Scientist: The target is bacterial methylglyoxal synthase, with this sequence: MKILIVTHDEVKPWQVKKLRRLFEPEEIKAVFSSSSSGVSTDIIEDQILQGGAVAFTHPDKDWLGVAVAVLNTAMSGKGMVLAFSGKKIIKITNGVISKH

The starting binder is a nanobody: QVQLQESGGGLVQAGGSLRLSCVASGRYSSSNIMVWFRQAPGKERKFVAAITREGTHYAESVKGRFTISRDNAKNTVHLQMNSLKPEDTAVYYCHSFDPEYMEFYWGKGTQVTVSS

The two are predicted to dock like this:
Amino acid sequence: MKILIVTHDEVKPWQVKKLRRLFEPEEIKAVFSSSSSGVSTDIIEDQILQGGAVAFTHPDKDWLGVAVAVLNTAMSGKGMVLAFSGKKIIKITNGVISKH
Amino acid sequence: QVQLQESGGGLVQAGGSLRLSCVASGRYSSSNIMVWFRQAPGKERKFVAAITREGTHYAESVKGRFTISRDNAKNTVHLQMNSLKPEDTAVYYCHSFDPEYMEFYWGKGTQVTVSS
Repeated sequence: MKILIVTHDEVKPWQVKKLRRLFEPEEIKAVFSSSSSGVSTDIIEDQILQGGAVAFTHPDKDWLGVAVAVLNTAMSGKGMVLAFSGKKIIKITNGVISKH
Repeated sequence: QVQLQESGGGLVQAGGSLRLSCVASGRYSSSNIMVWFRQAPGKERKFVAAITREGTHYAESVKGRFTISRDNAKNTVHLQMNSLKPEDTAVYYCHSFDPEYMEFYWGKGTQVTVSS
């Protein structure tokens, strides 16, 4: 599994170590999300549709990205969304969008 | 719970316009993210436009042609679609994300067909 980190500042070493320990990813990359431009929804969608994970270091600053990522996991059955909450990671897969 | 109902789809000639509406009922909040997706025949459902508390966002393929807006008094989100192309033919879905409860809500879709 490949992980794409969406971040607003430098990714902390402990975040990378935690992702490696929990998921044993083939690859970890990062993209910068700015308050003025955010991150491209195409990049997020492509990562999920390829079966990868998108990890948000600041989900509260990227709720659009989170929404797009989670919706794509539910609609495709592929990929995973990871949201850092303090020292913890919230994992979101198809199961978050099961029933209304 | 939130229920979403799309309307405004139909058949239109290339270069024409349509206005989609999505009415939310139930436990709706203006802090919800409202998102339009579309699914062309045989393709994956793809992001079109969103409105958040921070503003509006568009896929590159629709920038300058589509406009998303929200009427919070009526719990309604609109997608104004101008300069329509045959490539815009799809079922358009309105979805909502409530970040407070981490809940997603699904519209049933409305068909848009753009003839050449």

Numbering runs sequentially along each chain, with no antibody scheme. How does the binder sit?

Colleague: Mostly against a hydrophobic helical stretch of the target. Binder Ile33, Phe97, Pro99 and Met102 gather around target Trp63, while binder Val35, Phe37, His95, Phe104 and Trp106 surround target Leu71. Binder Lys46 forms salt bridges with target Glu45 and Asp46. All the structures and binding outcomes here are computed, with no measurements behind them.

Scientist: Take that as the template. Binder Ile33 touches target Trp63, Leu64 and Ala67, and binder His57 shares that leucine. Is binding preserved, improved or reduced following isoleucine 33 to methionine and histidine 57 to isoleucine?

Colleague: Greatly reduced, by prediction. The mutant has no reliable bound arrangement, so there are no contacts to show which replacement hurts.

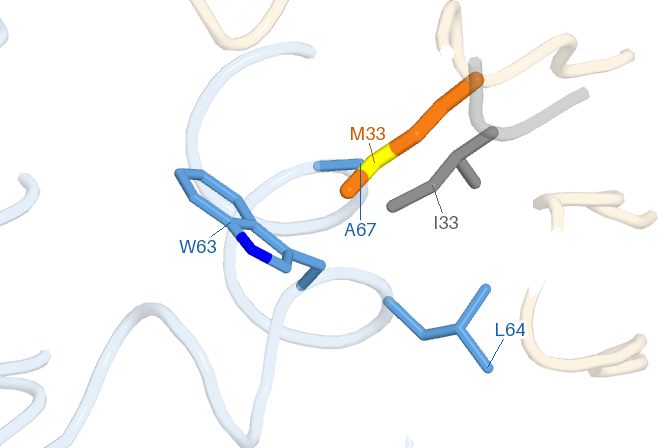
Isoleucine 33 to methionine beside target Trp63, Leu64 and Ala67, with the old side chain gray, the new one orange and target residues blue. These views use one predicted model apiece and draw its polar contacts as dashes; some don't hold up in repeat predictions, and the text doesn't count them.

Scientist: I'm thinking about phenylalanine 97 to arginine and tyrosine 105 to histidine, both in CDR3. The phenylalanine rests on target Trp63, Val66 and Ala67; the tyrosine has no consistent partner. Worth it?

Colleague: Probably not; binding is predicted to fall sharply, and the binder's placement becomes uncertain. Burying arginine's charge in that nonpolar patch is a plausible cause.

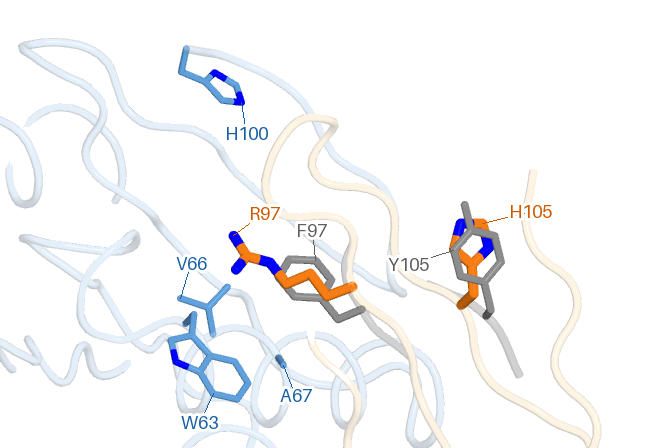
Phenylalanine 97 to arginine and tyrosine 105 to histidine, with target Trp63, Val66, Ala67 and His100.

Scientist: Phenylalanine 97 to tryptophan on that same patch, plus methionine 102 to threonine, where the methionine touches target Trp63: good idea or bad?

Colleague: Bad idea; modelled binding drops. The tryptophan keeps the phenylalanine's partners, but the threonine meets target Ile97 instead of Trp63. Binder Thr52 picks up that tryptophan, while binder Ile33 and Trp106 lose target Leu64 and Met75, respectively. Either the larger ring or the small polar threonine could be disturbing the fit.

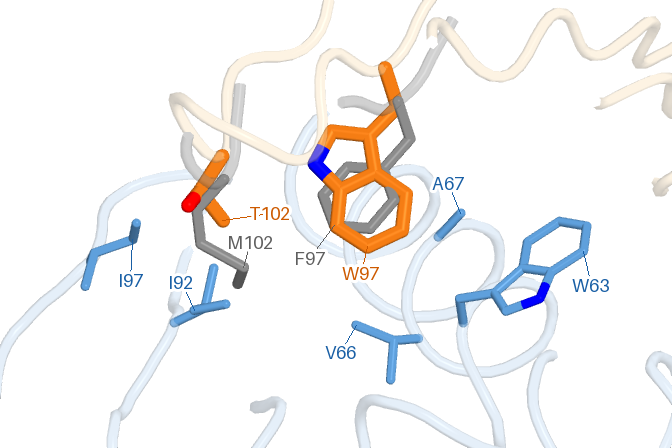
Phenylalanine 97 to tryptophan and methionine 102 to threonine, with target Trp63, Val66, Ala67 and Ile97.

Scientist: Binder Phe104 lies against target Val70 and Leu71, along the helix from Trp63, which binder Phe97 and Met102 share. Weaker or stronger with phenylalanine 97 to aspartate, methionine 102 to glutamine and phenylalanine 104 to leucine?

Colleague: Much weaker in the prediction, with no dependable pose. Aspartate and glutamine are costly to pull out of water onto a greasy surface, which may explain it.

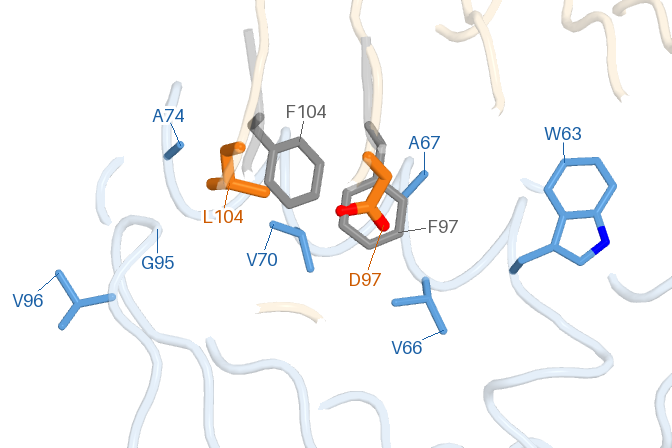
Phenylalanine 104 to leucine and phenylalanine 97 to aspartate, with target Trp63, Val66, Ala67 and Val70.

Scientist: Now isoleucine 33 to methionine, phenylalanine 104 to asparagine and tyrosine 105 to phenylalanine. The first two touch the target helix around Ala67 and Val70. My claim is that mutant and template bind about equally. True or false?

Colleague: False; the mutant is predicted to bind worse, and its contacts are unresolved. Polar asparagine is probably a poor cover for target Val70 and Leu71, though the methionine may contribute too.

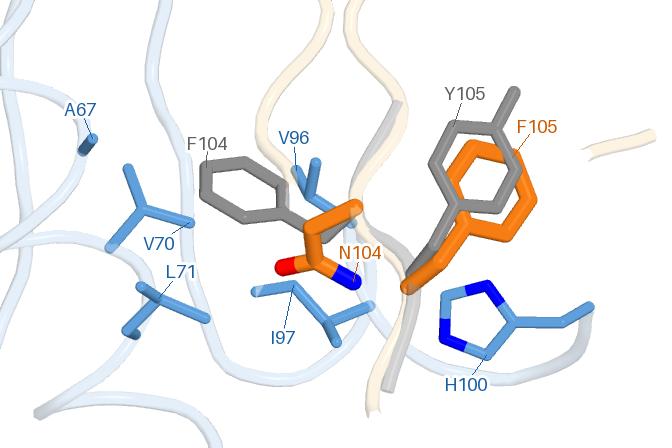
Phenylalanine 104 to asparagine and tyrosine 105 to phenylalanine, overlaid on the template's pose near target Val70, Leu71 and His100.

Scientist: Binder Phe97 and Pro99 both lean on target Trp63. Do phenylalanine 97 to alanine and proline 99 to tyrosine preserve, improve or reduce binding?

Colleague: They reduce predicted binding, and no clear pose emerges. Alanine probably leaves a hollow where the ring was, and losing proline may loosen the loop.

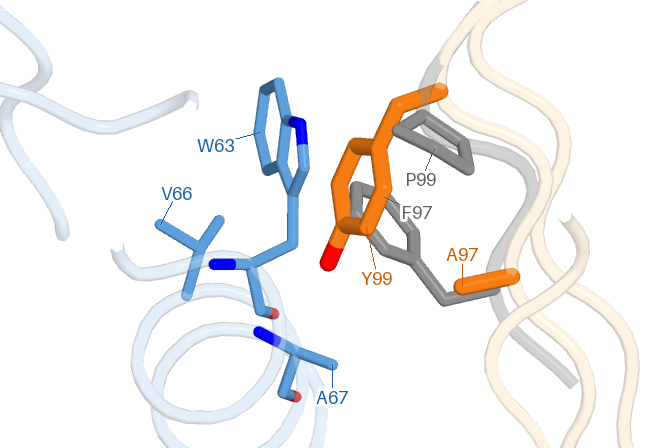
Proline 99 to tyrosine and phenylalanine 97 to alanine, overlaid on the template's pose near target Trp63, Val66 and Ala67.

Scientist: What about phenylalanine 97 to glutamate, phenylalanine 104 to threonine and tyrosine 105 to arginine? The two phenylalanines span the target helix from Trp63 to Leu71. Worth trying?

Colleague: Probably not; a steep loss is predicted, and the binder can't be placed with confidence. Trading both rings for charged or polar groups likely strips away much of CDR3's hydrophobic packing.

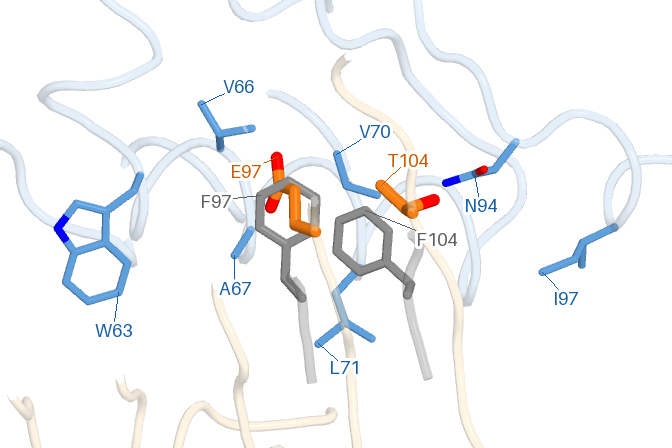
Phenylalanine 104 to threonine and phenylalanine 97 to glutamate, with target Trp63, Val66, Val70 and Leu71.

Scientist: Proline 99 to aspartate, against target Trp63, with tyrosine 105 to serine, which has no regular contact to lose: good or bad for binding?

Colleague: Bad; computed binding falls, leaving the pose in doubt. Proline may both shape the loop and offer the target's tryptophan a nonpolar face, but an indirect role for the tyrosine remains possible.

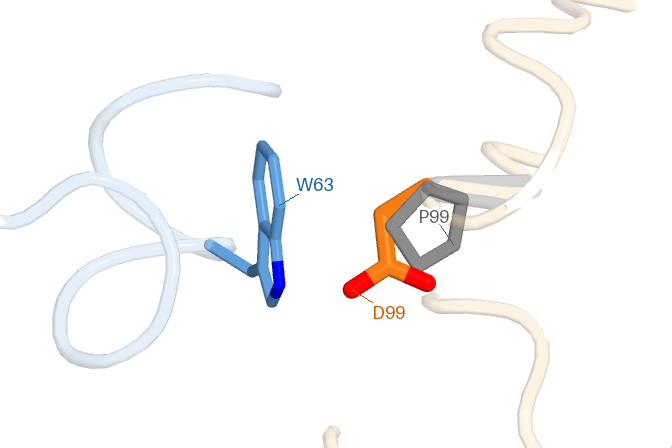
Proline 99 to aspartate, overlaid on the template's pose beside target Trp63.

Scientist: Binder Val35 and Phe104 contact target Leu71, and binder Pro99 contacts target Trp63. Weaker or stronger with valine 35 to alanine, proline 99 to isoleucine and phenylalanine 104 to leucine?

Colleague: Far weaker, as modelled, with no trustworthy contacts to inspect. All three replacements are nonpolar, which suggests that size and shape matter as well.

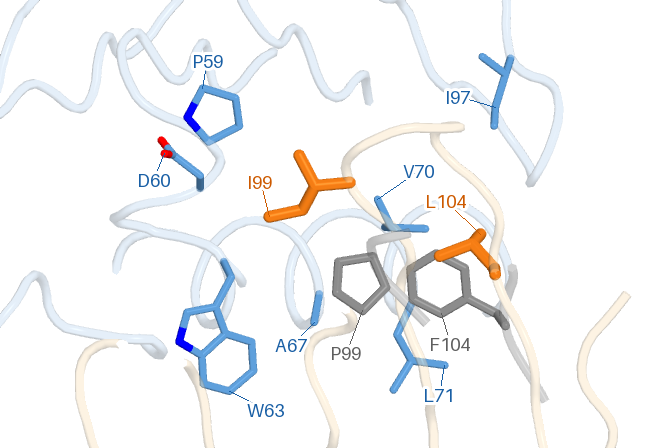
Phenylalanine 104 to leucine and proline 99 to isoleucine, with target Trp63, Val70 and Leu71.

Scientist: Take methionine 102 to phenylalanine, at target Trp63, and phenylalanine 104 to isoleucine, at target Val70 and Leu71. Binding stays about equal: true or false?

Colleague: False; this mutant is predicted to bind far better and becomes the template. Binder Phe102 keeps target Trp63 and adds Val66 and the strand residues Ile92 and Ile97. Binder Ile104 retains both partners, and binder Phe97 gains target Val70, although binder Ile33 loses target Leu64. Bridging helix and strands with a hydrophobic ring looks helpful, but the two replacements can't be credited separately.

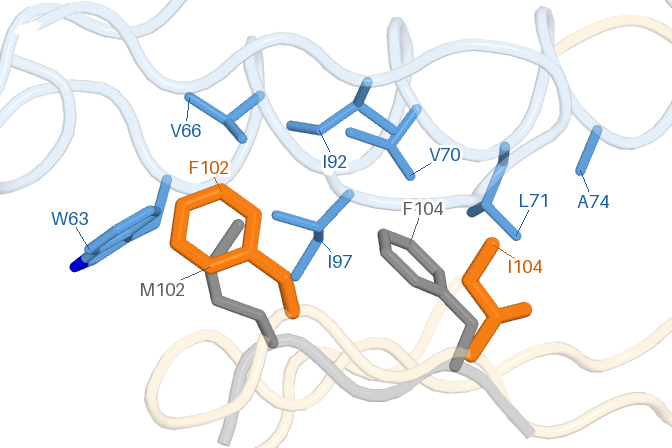
Methionine 102 to phenylalanine and phenylalanine 104 to isoleucine, with target Trp63, Val70, Leu71, Ile92 and Ile97.

Scientist: So binder Phe97 covers the helix, Phe102 reaches the strands, and His95 touches target Leu71. Is binding preserved, improved or reduced after histidine 95 to aspartate, phenylalanine 97 to leucine and phenylalanine 102 to leucine?

Colleague: Reduced, in the prediction. The aspartate still meets target Leu71, but binder Leu97 keeps only target Ala67, and binder Leu102 only target Trp63 and Ile97. Thinner packing or the new charge could be responsible.

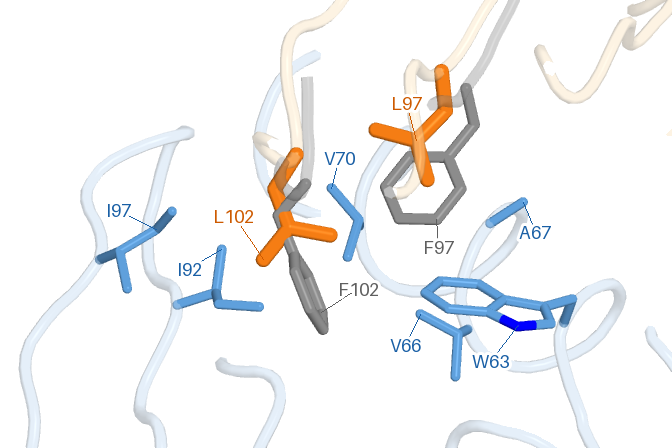
Phenylalanines 102 and 97 to leucine, with target Trp63, Val66, Ala67, Ile92 and Ile97.

Scientist: In CDR2, I'm considering glutamate 54 to arginine and histidine 57 to leucine. The glutamate has no lasting contact, and the histidine rests on target Leu64. Worth it?

Colleague: Probably not; binding is expected to fall a long way. The mutant lacks a convincing pose, so contacts offer no explanation.

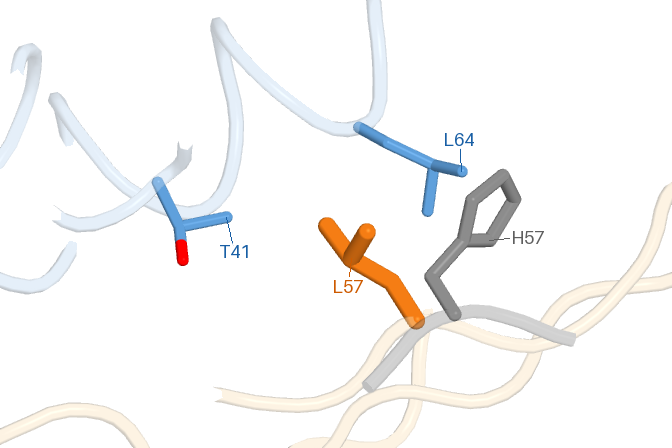
Histidine 57 to leucine, with target Thr41 and Leu64.

Scientist: Binder Thr52 also lacks a steady partner. Threonine 52 to aspartate, together with glutamate 54 to arginine and histidine 57 to leucine again: good idea or bad?

Colleague: Good idea; predicted affinity rises greatly, and all three enter the template. The aspartate lies against target Leu64, the arginine hydrogen-bonds to the backbone of target Asp60, and the leucine spans target Thr41 and Leu64. Binder Ile33 regains target Leu64, while binder Lys46 loses its bridge to target Asp46.

Only the aspartate separates this mutant from the previous one, so it makes the difference in this combination. Perhaps it orients the loop or balances the arginine's charge.

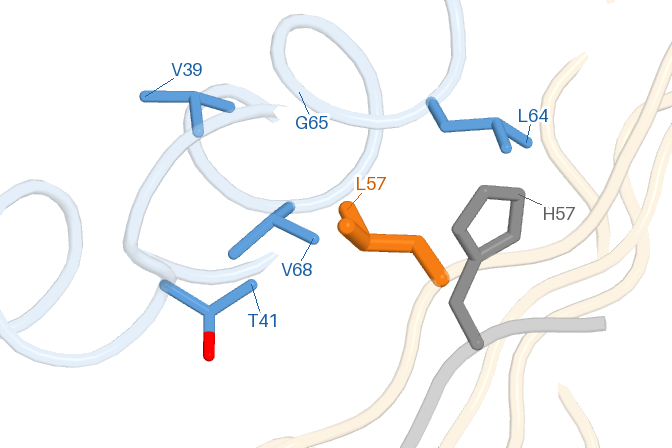
Histidine 57 to leucine, with target Val39, Thr41, Leu64 and Val68.

Scientist: Weaker or stronger with arginine 54 to proline, leucine 57 to histidine and proline 99 to valine? That alters the contacts with target Asp60, with Thr41 and Leu64, and with Trp63, respectively.

Colleague: Much weaker, by prediction. The valine still touches target Trp63, but proline can't donate the hydrogen bond, the histidine misses target Thr41, and binder Asp52 leaves target Leu64. Undoing the CDR2 arrangement is the likely cost, and the returning salt bridge to target Asp46 doesn't make up for it.

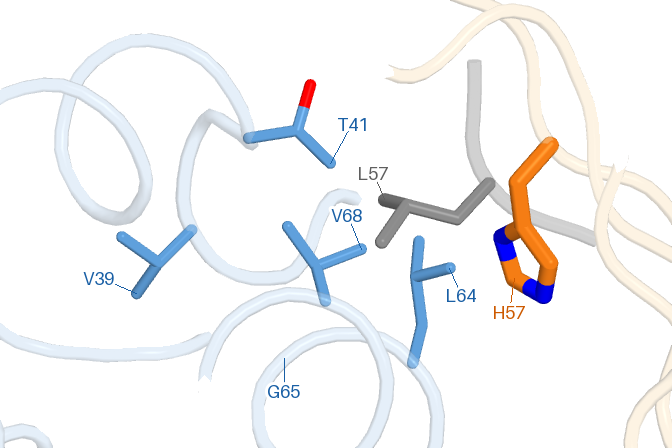
Leucine 57 to histidine, with target Val39, Thr41, Leu64 and Val68.

Scientist: In this template, binder Phe102 contacts target Trp63, Ile90, Ile92 and Ile97, and binder Leu57 covers target Thr41 and Leu64. Claim: leucine 57 to alanine with phenylalanine 102 to tyrosine leaves binding about equal. True or false?

Colleague: False; computed binding is far worse. The alanine loses target Thr41, and the tyrosine keeps the isoleucines but loses target Trp63, whose other contacts also shift. Alanine may be too short, and tyrosine's hydroxyl may suit the nonpolar surroundings poorly.

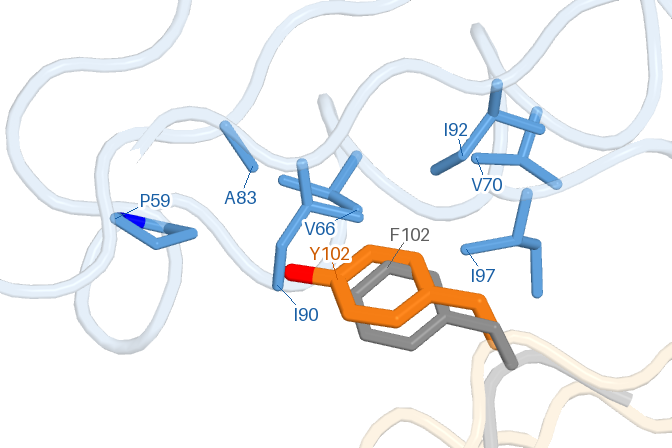
Phenylalanine 102 to tyrosine, with target Val66, Ile90, Ile92 and Ile97.

Scientist: Binder Val35 and His95 both press on target Leu71. Is binding preserved, improved or reduced by valine 35 to tryptophan and histidine 95 to methionine?

Colleague: Sharply reduced, as modelled, with no settled pose. Tryptophan is far bulkier than valine and may crowd an already well-enclosed leucine, though the methionine could also hurt.

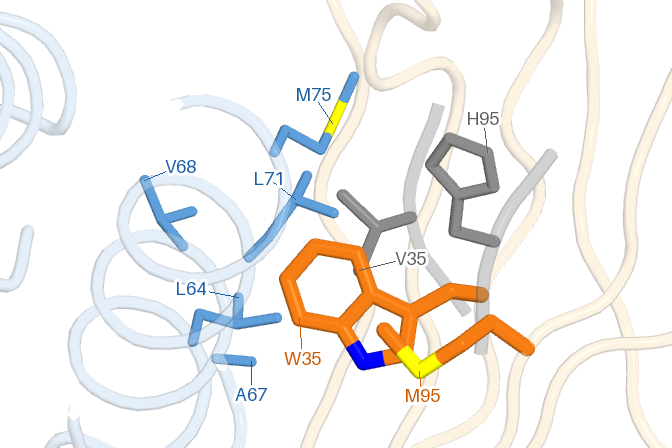
Valine 35 to tryptophan and histidine 95 to methionine, with target Ala67, Val68, Leu71 and Met75.

Scientist: Binder Ala50 only grazes target Leu64. Is alanine 50 to leucine worthwhile, paired with histidine 95 to methionine at target Leu71?

Colleague: Probably not; a large drop is predicted, again without a reliable structure. There may be no room for leucine. Since this mutant and the previous one both lose the histidine, that could equally be a shared cause.

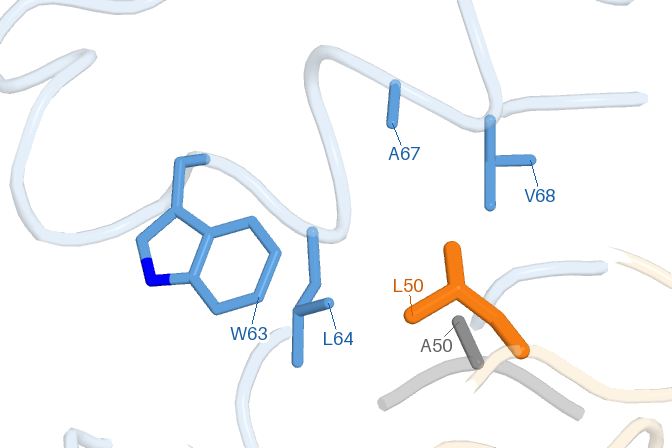
Alanine 50 to leucine, with target Trp63, Leu64, Ala67 and Val68.

Scientist: Aspartate 52 to serine, at target Leu64, and isoleucine 104 to leucine, at target Val70 and Leu71: good idea or bad?

Colleague: Bad idea; predicted binding drops steeply. The new leucine keeps both partners, but the serine only brushes target Leu64, and binder Ile33 loses it. That hints that the aspartate helps hold CDR2 in place.

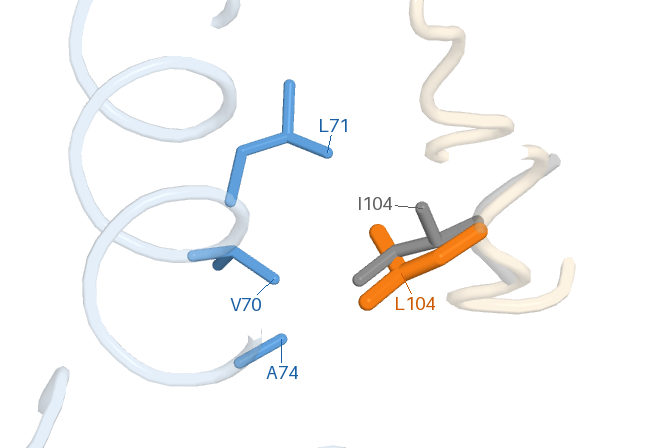
Isoleucine 104 to leucine, with target Val70, Leu71 and Ala74.

Scientist: Weaker or stronger if isoleucine 104 to leucine comes instead with phenylalanine 102 to isoleucine, replacing the ring between target Trp63 and the strand isoleucines?

Colleague: Neither; predicted binding is about the same, and the template stays. Binder Ile102 retains target Ile92 and Ile97 while giving up Trp63 and Ile90, and binder Leu104 keeps target Val70 and Leu71. A ring therefore seems dispensable at 102 in this pairing, and serine looks the likelier culprit in the previous mutant.

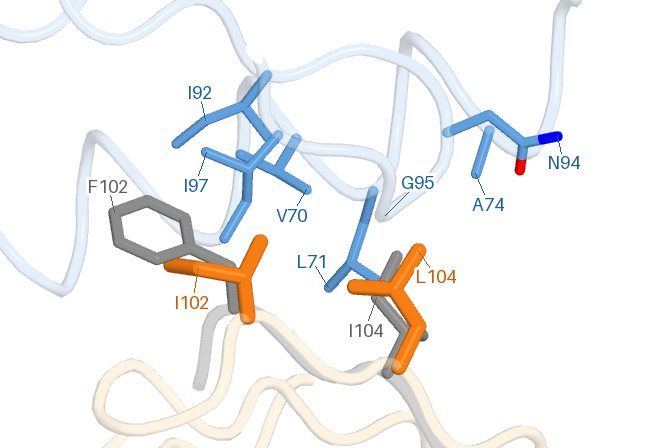
Phenylalanine 102 to isoleucine and isoleucine 104 to leucine, with target Val70, Leu71, Ile92 and Ile97.

Scientist: Which design comes out best overall?

Colleague: The one combining threonine 52 to aspartate, glutamate 54 to arginine, histidine 57 to leucine, methionine 102 to phenylalanine and phenylalanine 104 to isoleucine. It is predicted to bind far better than the start, with a confidently modelled interface. Its sequence is: QVQLQESGGGLVQAGGSLRLSCVASGRYSSSNIMVWFRQAPGKERKFVAAIDRRGTLYAESVKGRFTISRDNAKNTVHLQMNSLKPEDTAVYYCHSFDPEYFEIYWGKGTQVTVSS

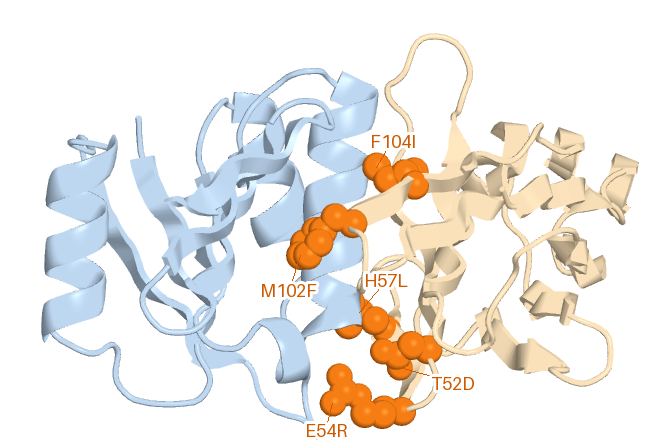
The whole final complex, with the target pale blue, the binder pale orange and side chains that differ from the start as orange spheres.

Scientist: What does this target want from a binder?

Colleague: The predictions favor closely fitted hydrophobic cover from target Trp63 to Met75, extending onto the strand isoleucines. In the binder's CDR3, that means phenylalanine at 97, proline at 99, and nonpolar side chains at 102 and 104: phenylalanine with isoleucine, or isoleucine with leucine. In CDR2, they favor Asp52, Arg54 and Leu57 as a set, facing target Thr41, Asp60 and Leu64. Binder Ile33, Val35 and His95 seem best retained, alongside the unvaried framework contacts from Phe37, Arg45, Lys46, Phe47 and Trp106.

They disfavor charge or a small side chain at binder position 97, polar groups at 102 or 104, added bulk at 35 or 50, and breaking up the CDR2 set. Because the replacements come in groups, those combinations are better supported than any rule for a single position.